# Fitting a nanobody to YhbY

An aspartate on a helix of YhbY offers its charged side chain to anything that can donate a hydrogen bond. Around it lie a polar loop, a small hydrophobic patch and a helical stretch bearing both positive and negative charges. This is our site on the target, the ribosome assembly RNA-binding protein YhbY from Bacillota, and the binder is a 113-residue nanobody.

Target sequence: MLTTKQKAYLRSLAQTERPIFQVGKDSISDNLVKTVSDALRVRELIKVSILKNAPGDVKEIAFDLARLTKSELIQVIGRQVVLYKKAKEPKILLP

Starting nanobody: EVQLVESGGGVVQPGGSLRLSCVASRITVSSSFMAWYRQTPGNQRDWLATISSSGNTFYADSVKGRFTVSRDNAKNTVYLQMNSLRPEDTALYYCRDINYNYWGQGTLVTVSS

In silico complex, binder last:
Amino acid sequence: MLTTKQKAYLRSLAQTERPIFQVGKDSISDNLVKTVSDALRVRELIKVSILKNAPGDVKEIAFDLARLTKSELIQVIGRQVVLYKKAKEPKILLP
Amino acid sequence: EVQLVESGGGVVQPGGSLRLSCVASRITVSSSFMAWYRQTPGNQRDWLATISSSGNTFYADSVKGRFTVSRDNAKNTVYLQMNSLRPEDTALYYCRDINYNYWGQGTLVTVSS
């Protein structure tokens, strides 16, 4: 789907982004999935923080989020996850 | 203590069908995202399907159209219906509660002539 060059570009854009959602002890919920999906539709590229009290492995939670929001997992660094979904009217111009 | 117990595995010929069950105790399956994974020796567990607490379903491309996840809330049980089975579907199949990261012990499926 995304090329290696496109993923690298998205990672560079994400460097200065701050997480706007947190996953905590209750993990993923239907409300979280809807809220993250809505944000992806508007912003295309978002960062999610996985709190230490979240049950399970950070990378697995990241894959779960990507699967459930039908988005691309761009990066996992520490406990931060970057997700991307192309909007109908894209704001991010991929190389 | 939360327990997830898978059953329904066995030996089946290519093209055959099996239904796996995952019975949960001390959690309510309709309050969690429940998922099925499988694992072959020497490999990581592969995600197959998820059913959300509201009943929405999600599938890996490799099984879409052949596998169906469902649940019976009265029996506190999640199912994986597997159709058109292939030798490469041979694996140990796991049920998982995503919200609290509980895993079952697995049920073996062997697809062989």

All structures and binding outcomes here are computed predictions, not measurements. Residues are numbered sequentially along each chain, without an antibody numbering scheme.

In the starting model, the nanobody's first binding loop, CDR1, meets the hydrophobic patch. CDR2 gathers around that aspartate, target Asp30, while CDR3 spans the polar loop and the charged helix. Every change is made to the nanobody, and each design is compared with the parent sequence, meaning the best one so far.

## CDR3 and the hydrophobic patch

Is the Asn99Asp design a stronger or weaker binder than the parent sequence? Prediction: much weaker.

In the parent, Asn99 of CDR3 hydrogen-bonds to the backbone of target Asp26 and Ile28. Aspartate has nearly the same shape, yet this design finds no reliable placement on the target. A likely reason is that it brings a negative charge to a loop that already carries one at target Asp26.

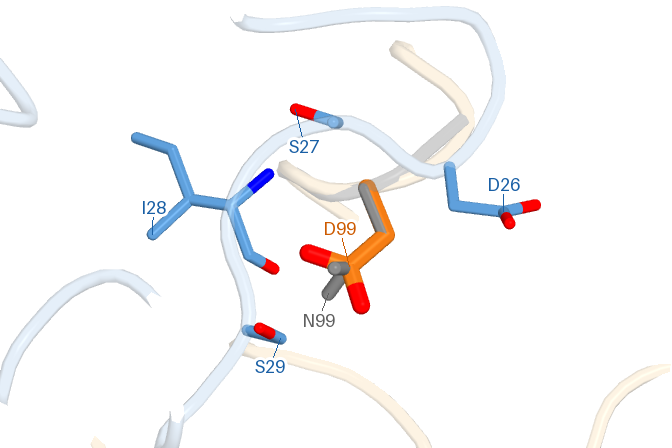
Asn99Asp laid onto the parent's pose, with the old side chain in gray, the new one in orange, and target Asp26, Ser27, Ile28 and Ser29 in blue. These views use one predicted model apiece and draw its polar contacts as dashes; the text counts only contacts that most of the models share.

If we make Arg96His, do we lose affinity? Prediction: yes, affinity falls steeply.

Arg96, also in CDR3, forms salt bridges with target Glu60 and Asp64. Histidine is shorter and mostly uncharged at neutral pH, so it probably supplies neither the reach nor the charge those acids favor. The modelled complex becomes uncertain.

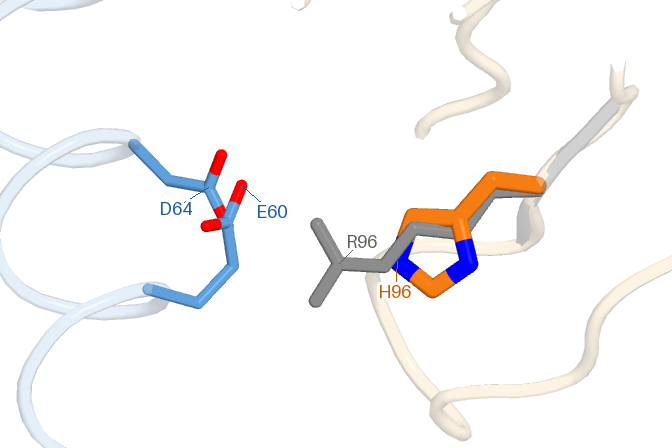
Arg96His on the parent's pose, with target Glu60 and Asp64.

Would Phe33Leu strengthen the nanobody's grip on the target? Prediction: no, it weakens the grip greatly.

The Phe33 ring in CDR1 rests against target Ile28, Ser29, Asp30, Val33 and Leu68, tying the loop and helical parts of the site together. Leucine gives no dependable binding arrangement. It is still hydrophobic, so the ring's broad, flat shape may be what is missing.

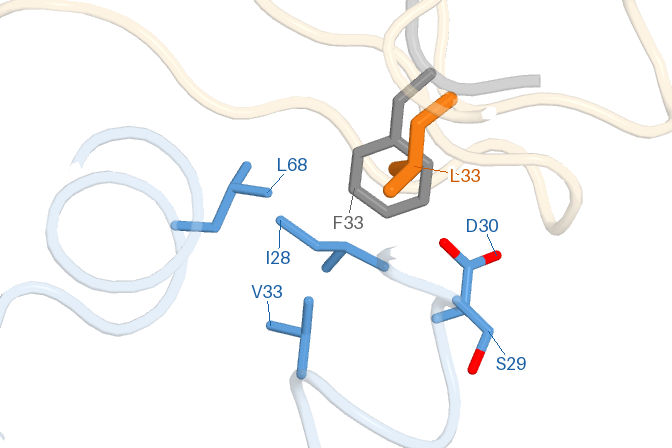
Phe33Leu among target Ile28, Ser29, Asp30, Val33 and Leu68.

Is Phe58Leu together with Arg96Gln a gain or a loss for binding? Prediction: seemingly a heavy loss.

Phe58 in CDR2 normally leans on target Leu68, and leucine offers less surface there. Glutamine at binder position 96 can hydrogen-bond but cannot form salt bridges with target Glu60 and Asp64. Either change could explain why the nanobody no longer docks convincingly, though the lost charge echoes Arg96His.

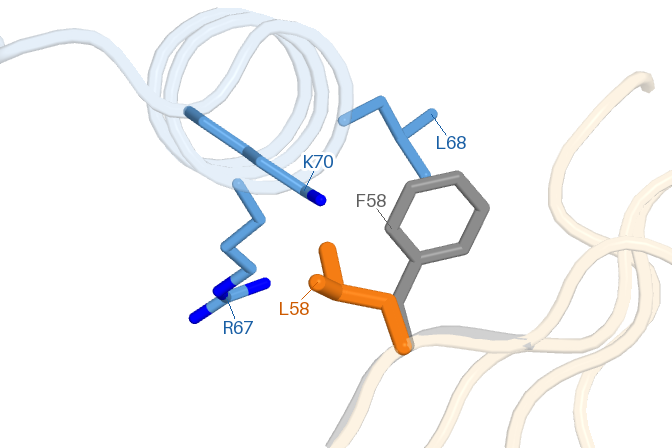
Phe58Leu on the parent's pose, near target Arg67, Leu68 and Lys70.

Does Ile98Leu cost us anything in binding? Prediction: no cost; binding holds at about the same level.

Either isomer at this CDR3 position sits against target Asp64. Elsewhere, binder Phe58 gains contact with target Lys70, while binder Asn99 loses its hydrogen bond to the backbone of target Asp26. The trade appears even, and the parent keeps isoleucine.

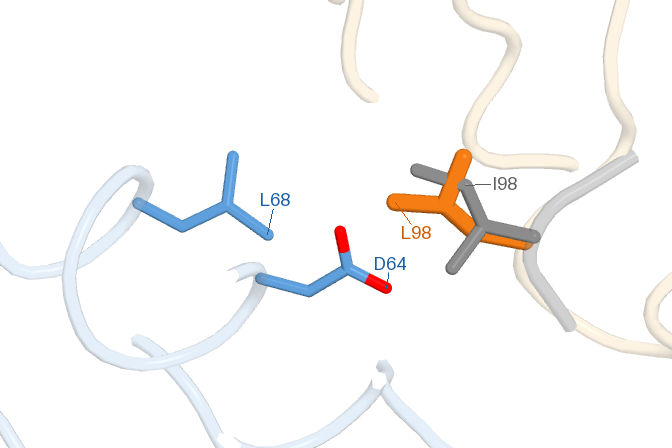
Ile98Leu beside target Asp64 and Leu68.

If Phe33Ile were the only difference from the parent sequence, would binding remain the same? Prediction: no, it would decrease sharply.

Isoleucine branches close to the backbone and probably cannot spread from target Ile28 to Leu68 as the ring does. As with leucine, the nanobody's position is left in doubt, suggesting that hydrophobicity alone is not enough.

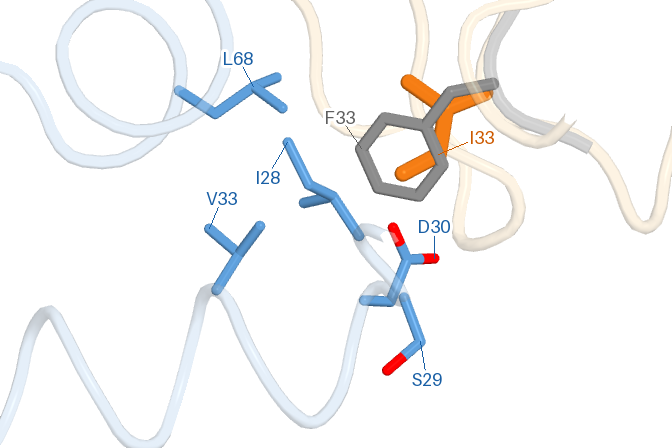
Phe33Ile facing target Ile28, Ser29, Asp30, Val33 and Leu68.

## Across the helices and the polar loop

Is a design with Thr50Tyr and Ser53Asp a stronger or weaker binder than the parent? Prediction: far weaker.

Both positions belong to CDR2, where Thr50 touches target Leu68 and Ser53 hydrogen-bonds to target Asp30. Tyrosine may crowd the first contact, and aspartate may be repelled at the second. No trustworthy complex emerges, and this pair alone cannot separate the effects.

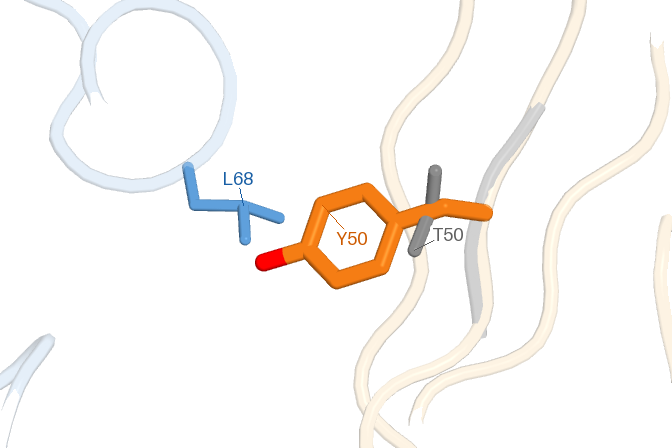
Thr50Tyr on the parent's pose, next to target Leu68.

If we make Ile98Trp and Tyr100Val, do we lose affinity? Prediction: yes, a great deal.

In the parent's CDR3, Ile98 lies against target Asp64 and Tyr100 only grazes target Pro55. Tryptophan adds considerable bulk, while valine removes a ring that might support the loop's shape. With both changed and the docking unresolved, neither can be singled out.

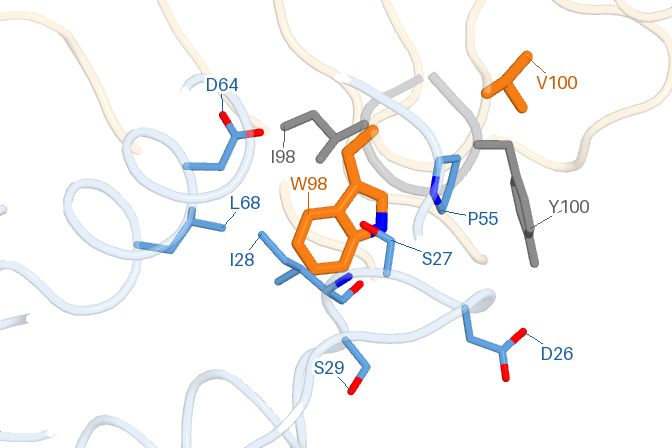
Ile98Trp and Tyr100Val on the parent's pose, with target Asp26 through Ser29, Pro55, Asp64 and Leu68.

Would Asn99Leu tighten the grip on the target? Prediction: no, it loosens it severely.

Leucine is close to asparagine in size, but its side chain cannot hydrogen-bond to the backbone of target Asp26 and Ile28. The design has no settled fit, perhaps because it gives up polar contacts and offers this polar loop nothing suitable in return.

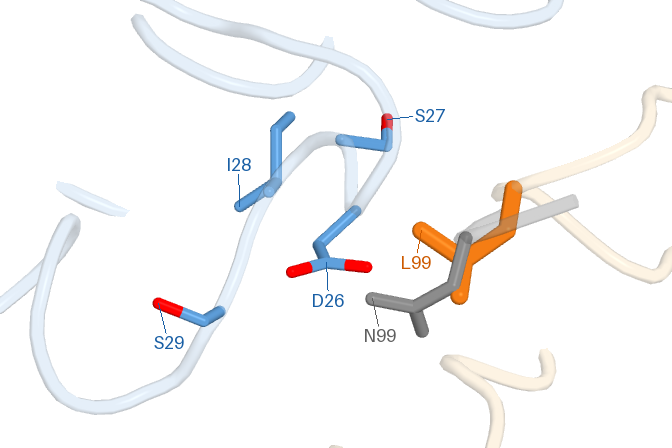
Asn99Leu beside target Asp26, Ser27, Ile28 and Ser29.

Would you call Ser53Asp on its own a gain or a loss for binding? Prediction: seemingly a large loss.

A hydroxyl that bonded to target Asp30 becomes a carboxylate, and repulsion is the natural explanation for the lack of a clear bound position. This change would have been enough to sink the earlier pairing with Thr50Tyr, so the effect of that tyrosine remains unknown.

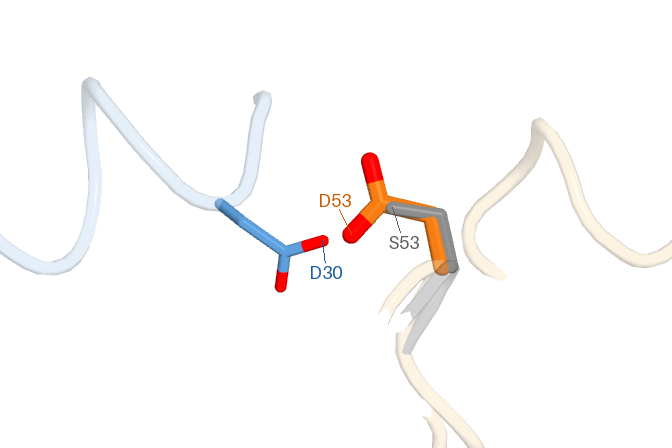
Ser53Asp on the parent's pose, with target Asp30.

Does Phe33Val cost us anything in binding? Prediction: yes, much of it is lost.

Valine is smaller than either leucine or isoleucine, and it too leaves the complex poorly defined. It presumably covers too little of the patch formed by target Ile28, Val33 and Leu68.

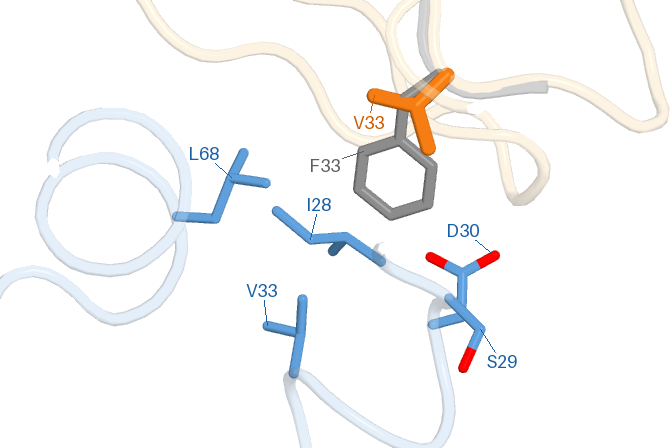
Phe33Val on the parent's pose, among target Ile28, Ser29, Asp30, Val33 and Leu68.

If Arg96His and Asn99His were the only differences from the parent, would binding stay the same? Prediction: no, it would drop a long way.

These changes replace both the arginine paired with target Glu60 and Asp64 and the asparagine bonded to the target's loop. The nanobody cannot be placed with confidence. Since Arg96His does that alone, we learn little about histidine at binder position 99.

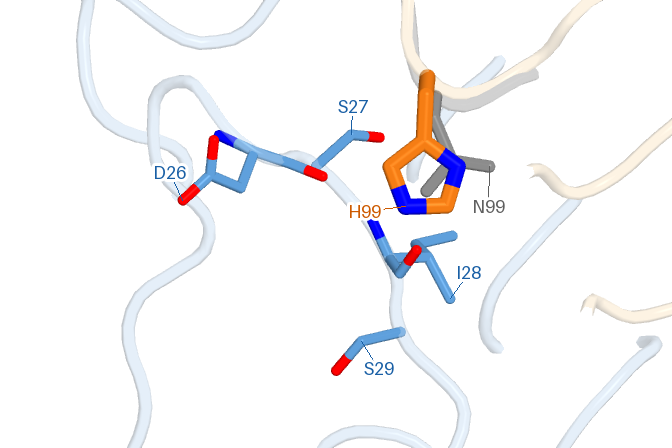
Asn99His on the parent's pose, near target Asp26, Ser27, Ile28 and Ser29.

Is the Arg96Glu design a stronger or weaker binder than the parent sequence? Prediction: weaker by a wide margin.

Reversing the charge would put an acid opposite target Glu60 and Asp64, probably turning attraction into repulsion. No credible docking results, which fits the idea that this position needs a long, positive side chain.

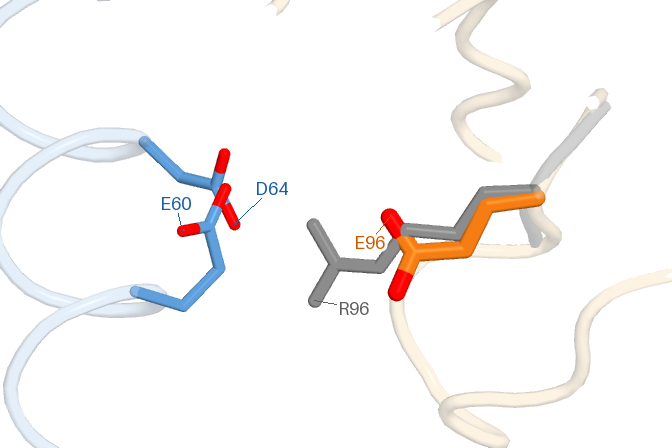
Arg96Glu on the parent's pose, opposite target Glu60 and Asp64.

## Around the target's Asp30

If we make Ser53Thr, do we lose affinity? Prediction: no, we gain it.

Threonine keeps a hydroxyl and the hydrogen bond to target Asp30, so the contacts do not explain the improvement. Its extra methyl group might help hold that hydroxyl in a useful orientation. Ser53Thr joins the parent sequence.

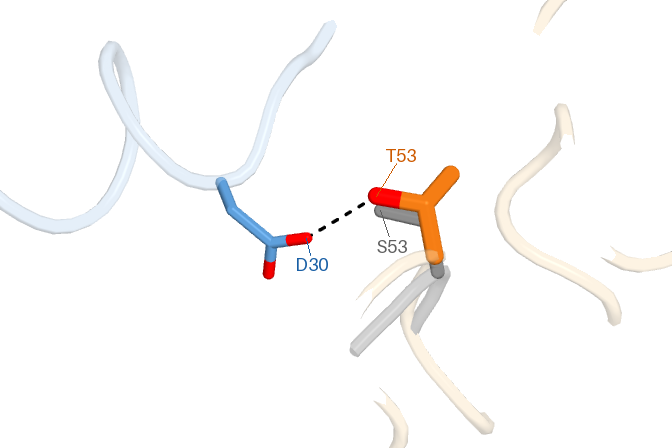
Ser53Thr beside target Asp30.

Would Ser52Tyr with Asn99Ser strengthen the grip? Prediction: no, the grip becomes far weaker.

Ser52 in CDR2 hydrogen-bonds to target Asp30, and tyrosine would carry its hydroxyl much farther out. In CDR3, serine may be too short to reach the backbone of target Asp26 and Ile28 as Asn99 does. The modelled arrangement is unreliable, and the blame could lie with either change or both.

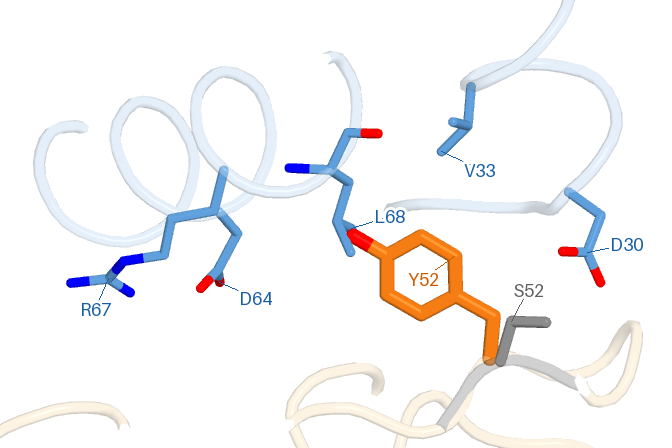
Ser52Tyr on the parent's pose, with target Asp30, Val33, Asp64, Arg67 and Leu68.

Do Thr53Arg and Phe58Tyr add up to a gain or a loss for binding? Prediction: seemingly a gain.

Binder Arg53 trades the hydrogen bond with target Asp30 for one to the backbone of target Asp26, while binder Asn56 picks up a bond to Asp30. Binder Tyr58 retains the contact with target Leu68 and extends it to Val33.

A long, positive side chain plausibly suits this acidic neighborhood, and the tyrosine reaches more of the hydrophobic patch. Neither can take the credit alone, and both are carried into the parent sequence.

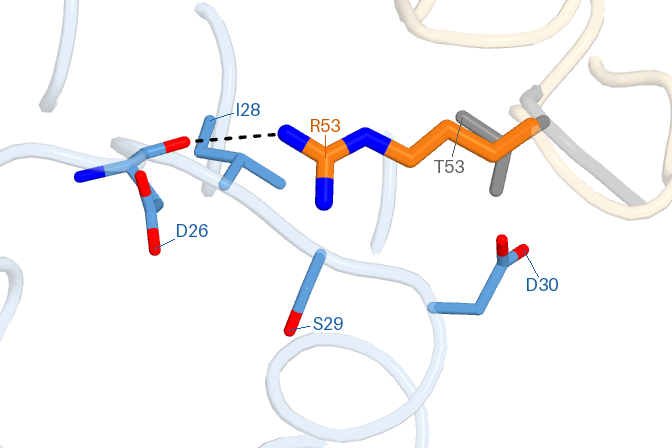
Thr53Arg with target Asp26, Ile28, Ser29 and Asp30.

Does Phe33Tyr cost us anything in binding? Prediction: yes, the cost is large.

The added hydroxyl comes with new hydrogen bonds to the side chain and backbone of target Asp30, but the ring loses touch with target Val33. Binder Ser52 and Asn56 also lose their bonds to target Asp30, and binder Arg53 lets go of the backbone of target Asp26. Tyrosine seems to compete with CDR2 for the same aspartate, a reminder that a new hydrogen bond can displace more than it adds.

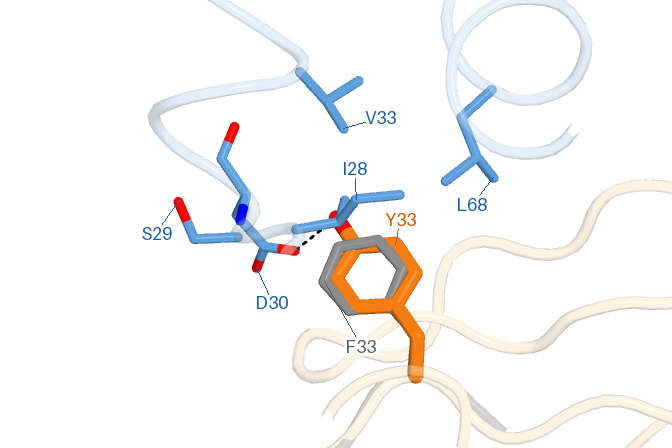
Phe33Tyr among target Ile28, Ser29, Asp30, Val33 and Leu68.

## The target's loops and Leu68

If Asn99Lys were the only difference from the parent sequence, would binding remain the same? Prediction: no, it would increase.

In this parent, Asn99 hydrogen-bonds to the backbone of target Ile28. Lysine gives that up and lies along target Asp26, Ser27 and Pro55, while binder Tyr100 settles against Pro55 as well. The asparagine's bond is therefore replaceable, at least in this background.

Lysine's length and its positive charge near target Asp26 may provide what aspartate and leucine could not, although those were tried in an earlier parent. Asn99Lys is kept.

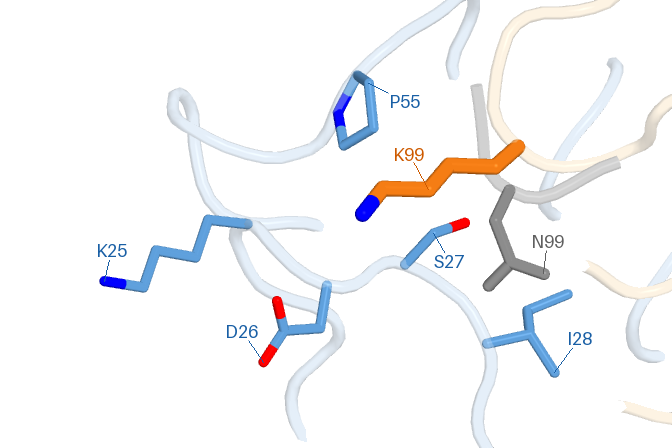
Asn99Lys with target Lys25, Asp26, Ser27, Ile28 and Pro55.

Is the Thr50Ser design a stronger or weaker binder than the parent? Prediction: much weaker.

Serine lacks only a methyl group, yet it hardly reaches target Leu68, where threonine sat snugly. Binder Phe33 also loses contact with target Asp30 and Val33, and the backbone of binder Ser54 loses its bond to Asp30. That aspartate gains a contact from binder Asn56 and a hydrogen bond from binder Tyr58, apparently too little to compensate. The methyl may help seat the surrounding interface, and the parent keeps Thr50.

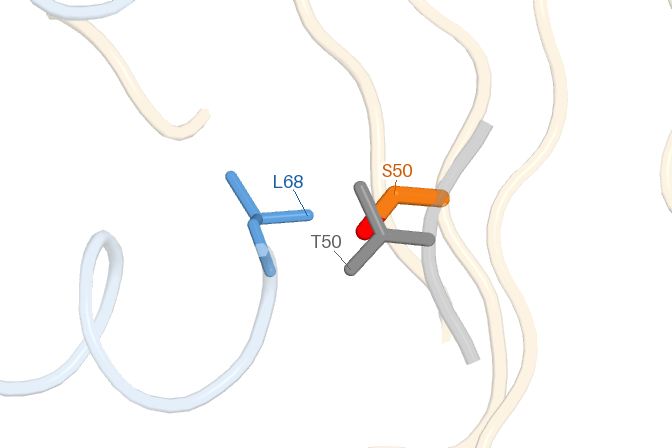
Thr50Ser next to target Leu68.

## The whole interface

The best design overall carries Ser53Arg, Phe58Tyr and Asn99Lys. It is predicted to bind far better than the starting nanobody, and its interface is modelled with confidence.

Final nanobody: EVQLVESGGGVVQPGGSLRLSCVASRITVSSSFMAWYRQTPGNQRDWLATISRSGNTYYADSVKGRFTVSRDNAKNTVYLQMNSLRPEDTALYYCRDIKYNYWGQGTLVTVSS

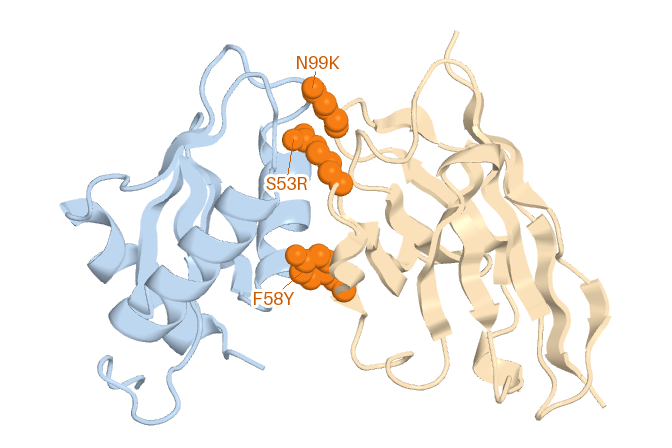
The final complex, with YhbY in pale blue, the nanobody in pale orange, and the side chains from Ser53Arg, Phe58Tyr and Asn99Lys as orange spheres.

What does YhbY want from a binder? At the hydrophobic patch, the predictions favor phenylalanine at binder position 33, covering target Ile28, Val33 and Leu68, supported by binder Thr50 and a ring at position 58. Binder position 98 accepts isoleucine or leucine against target Asp64. The framework's Tyr37 and Trp47 meet target Arg67 in the final model, though neither was varied.

Around the patch, they favor hydrogen-bond donors and positive charge. Binder Ser52, Ser54 and Asn56 surround target Asp30, binder Arg96 pairs with target Glu60 and Asp64, and binder Lys99 lies beside target Asp26. Binder position 53 does well with threonine or, alongside Tyr58, with arginine, which in the final model bonds to the backbone of target Ile28.

The predictions argue against acids at binder positions 53, 96 and 99, against histidine at 96 or leucine at 99, and against trimming Thr50 to serine. At position 33 they disfavor both smaller aliphatic side chains and tyrosine. The favored binder keeps a plain aromatic ring on the patch, small polar groups around target Asp30, and long, positive side chains facing the other acids.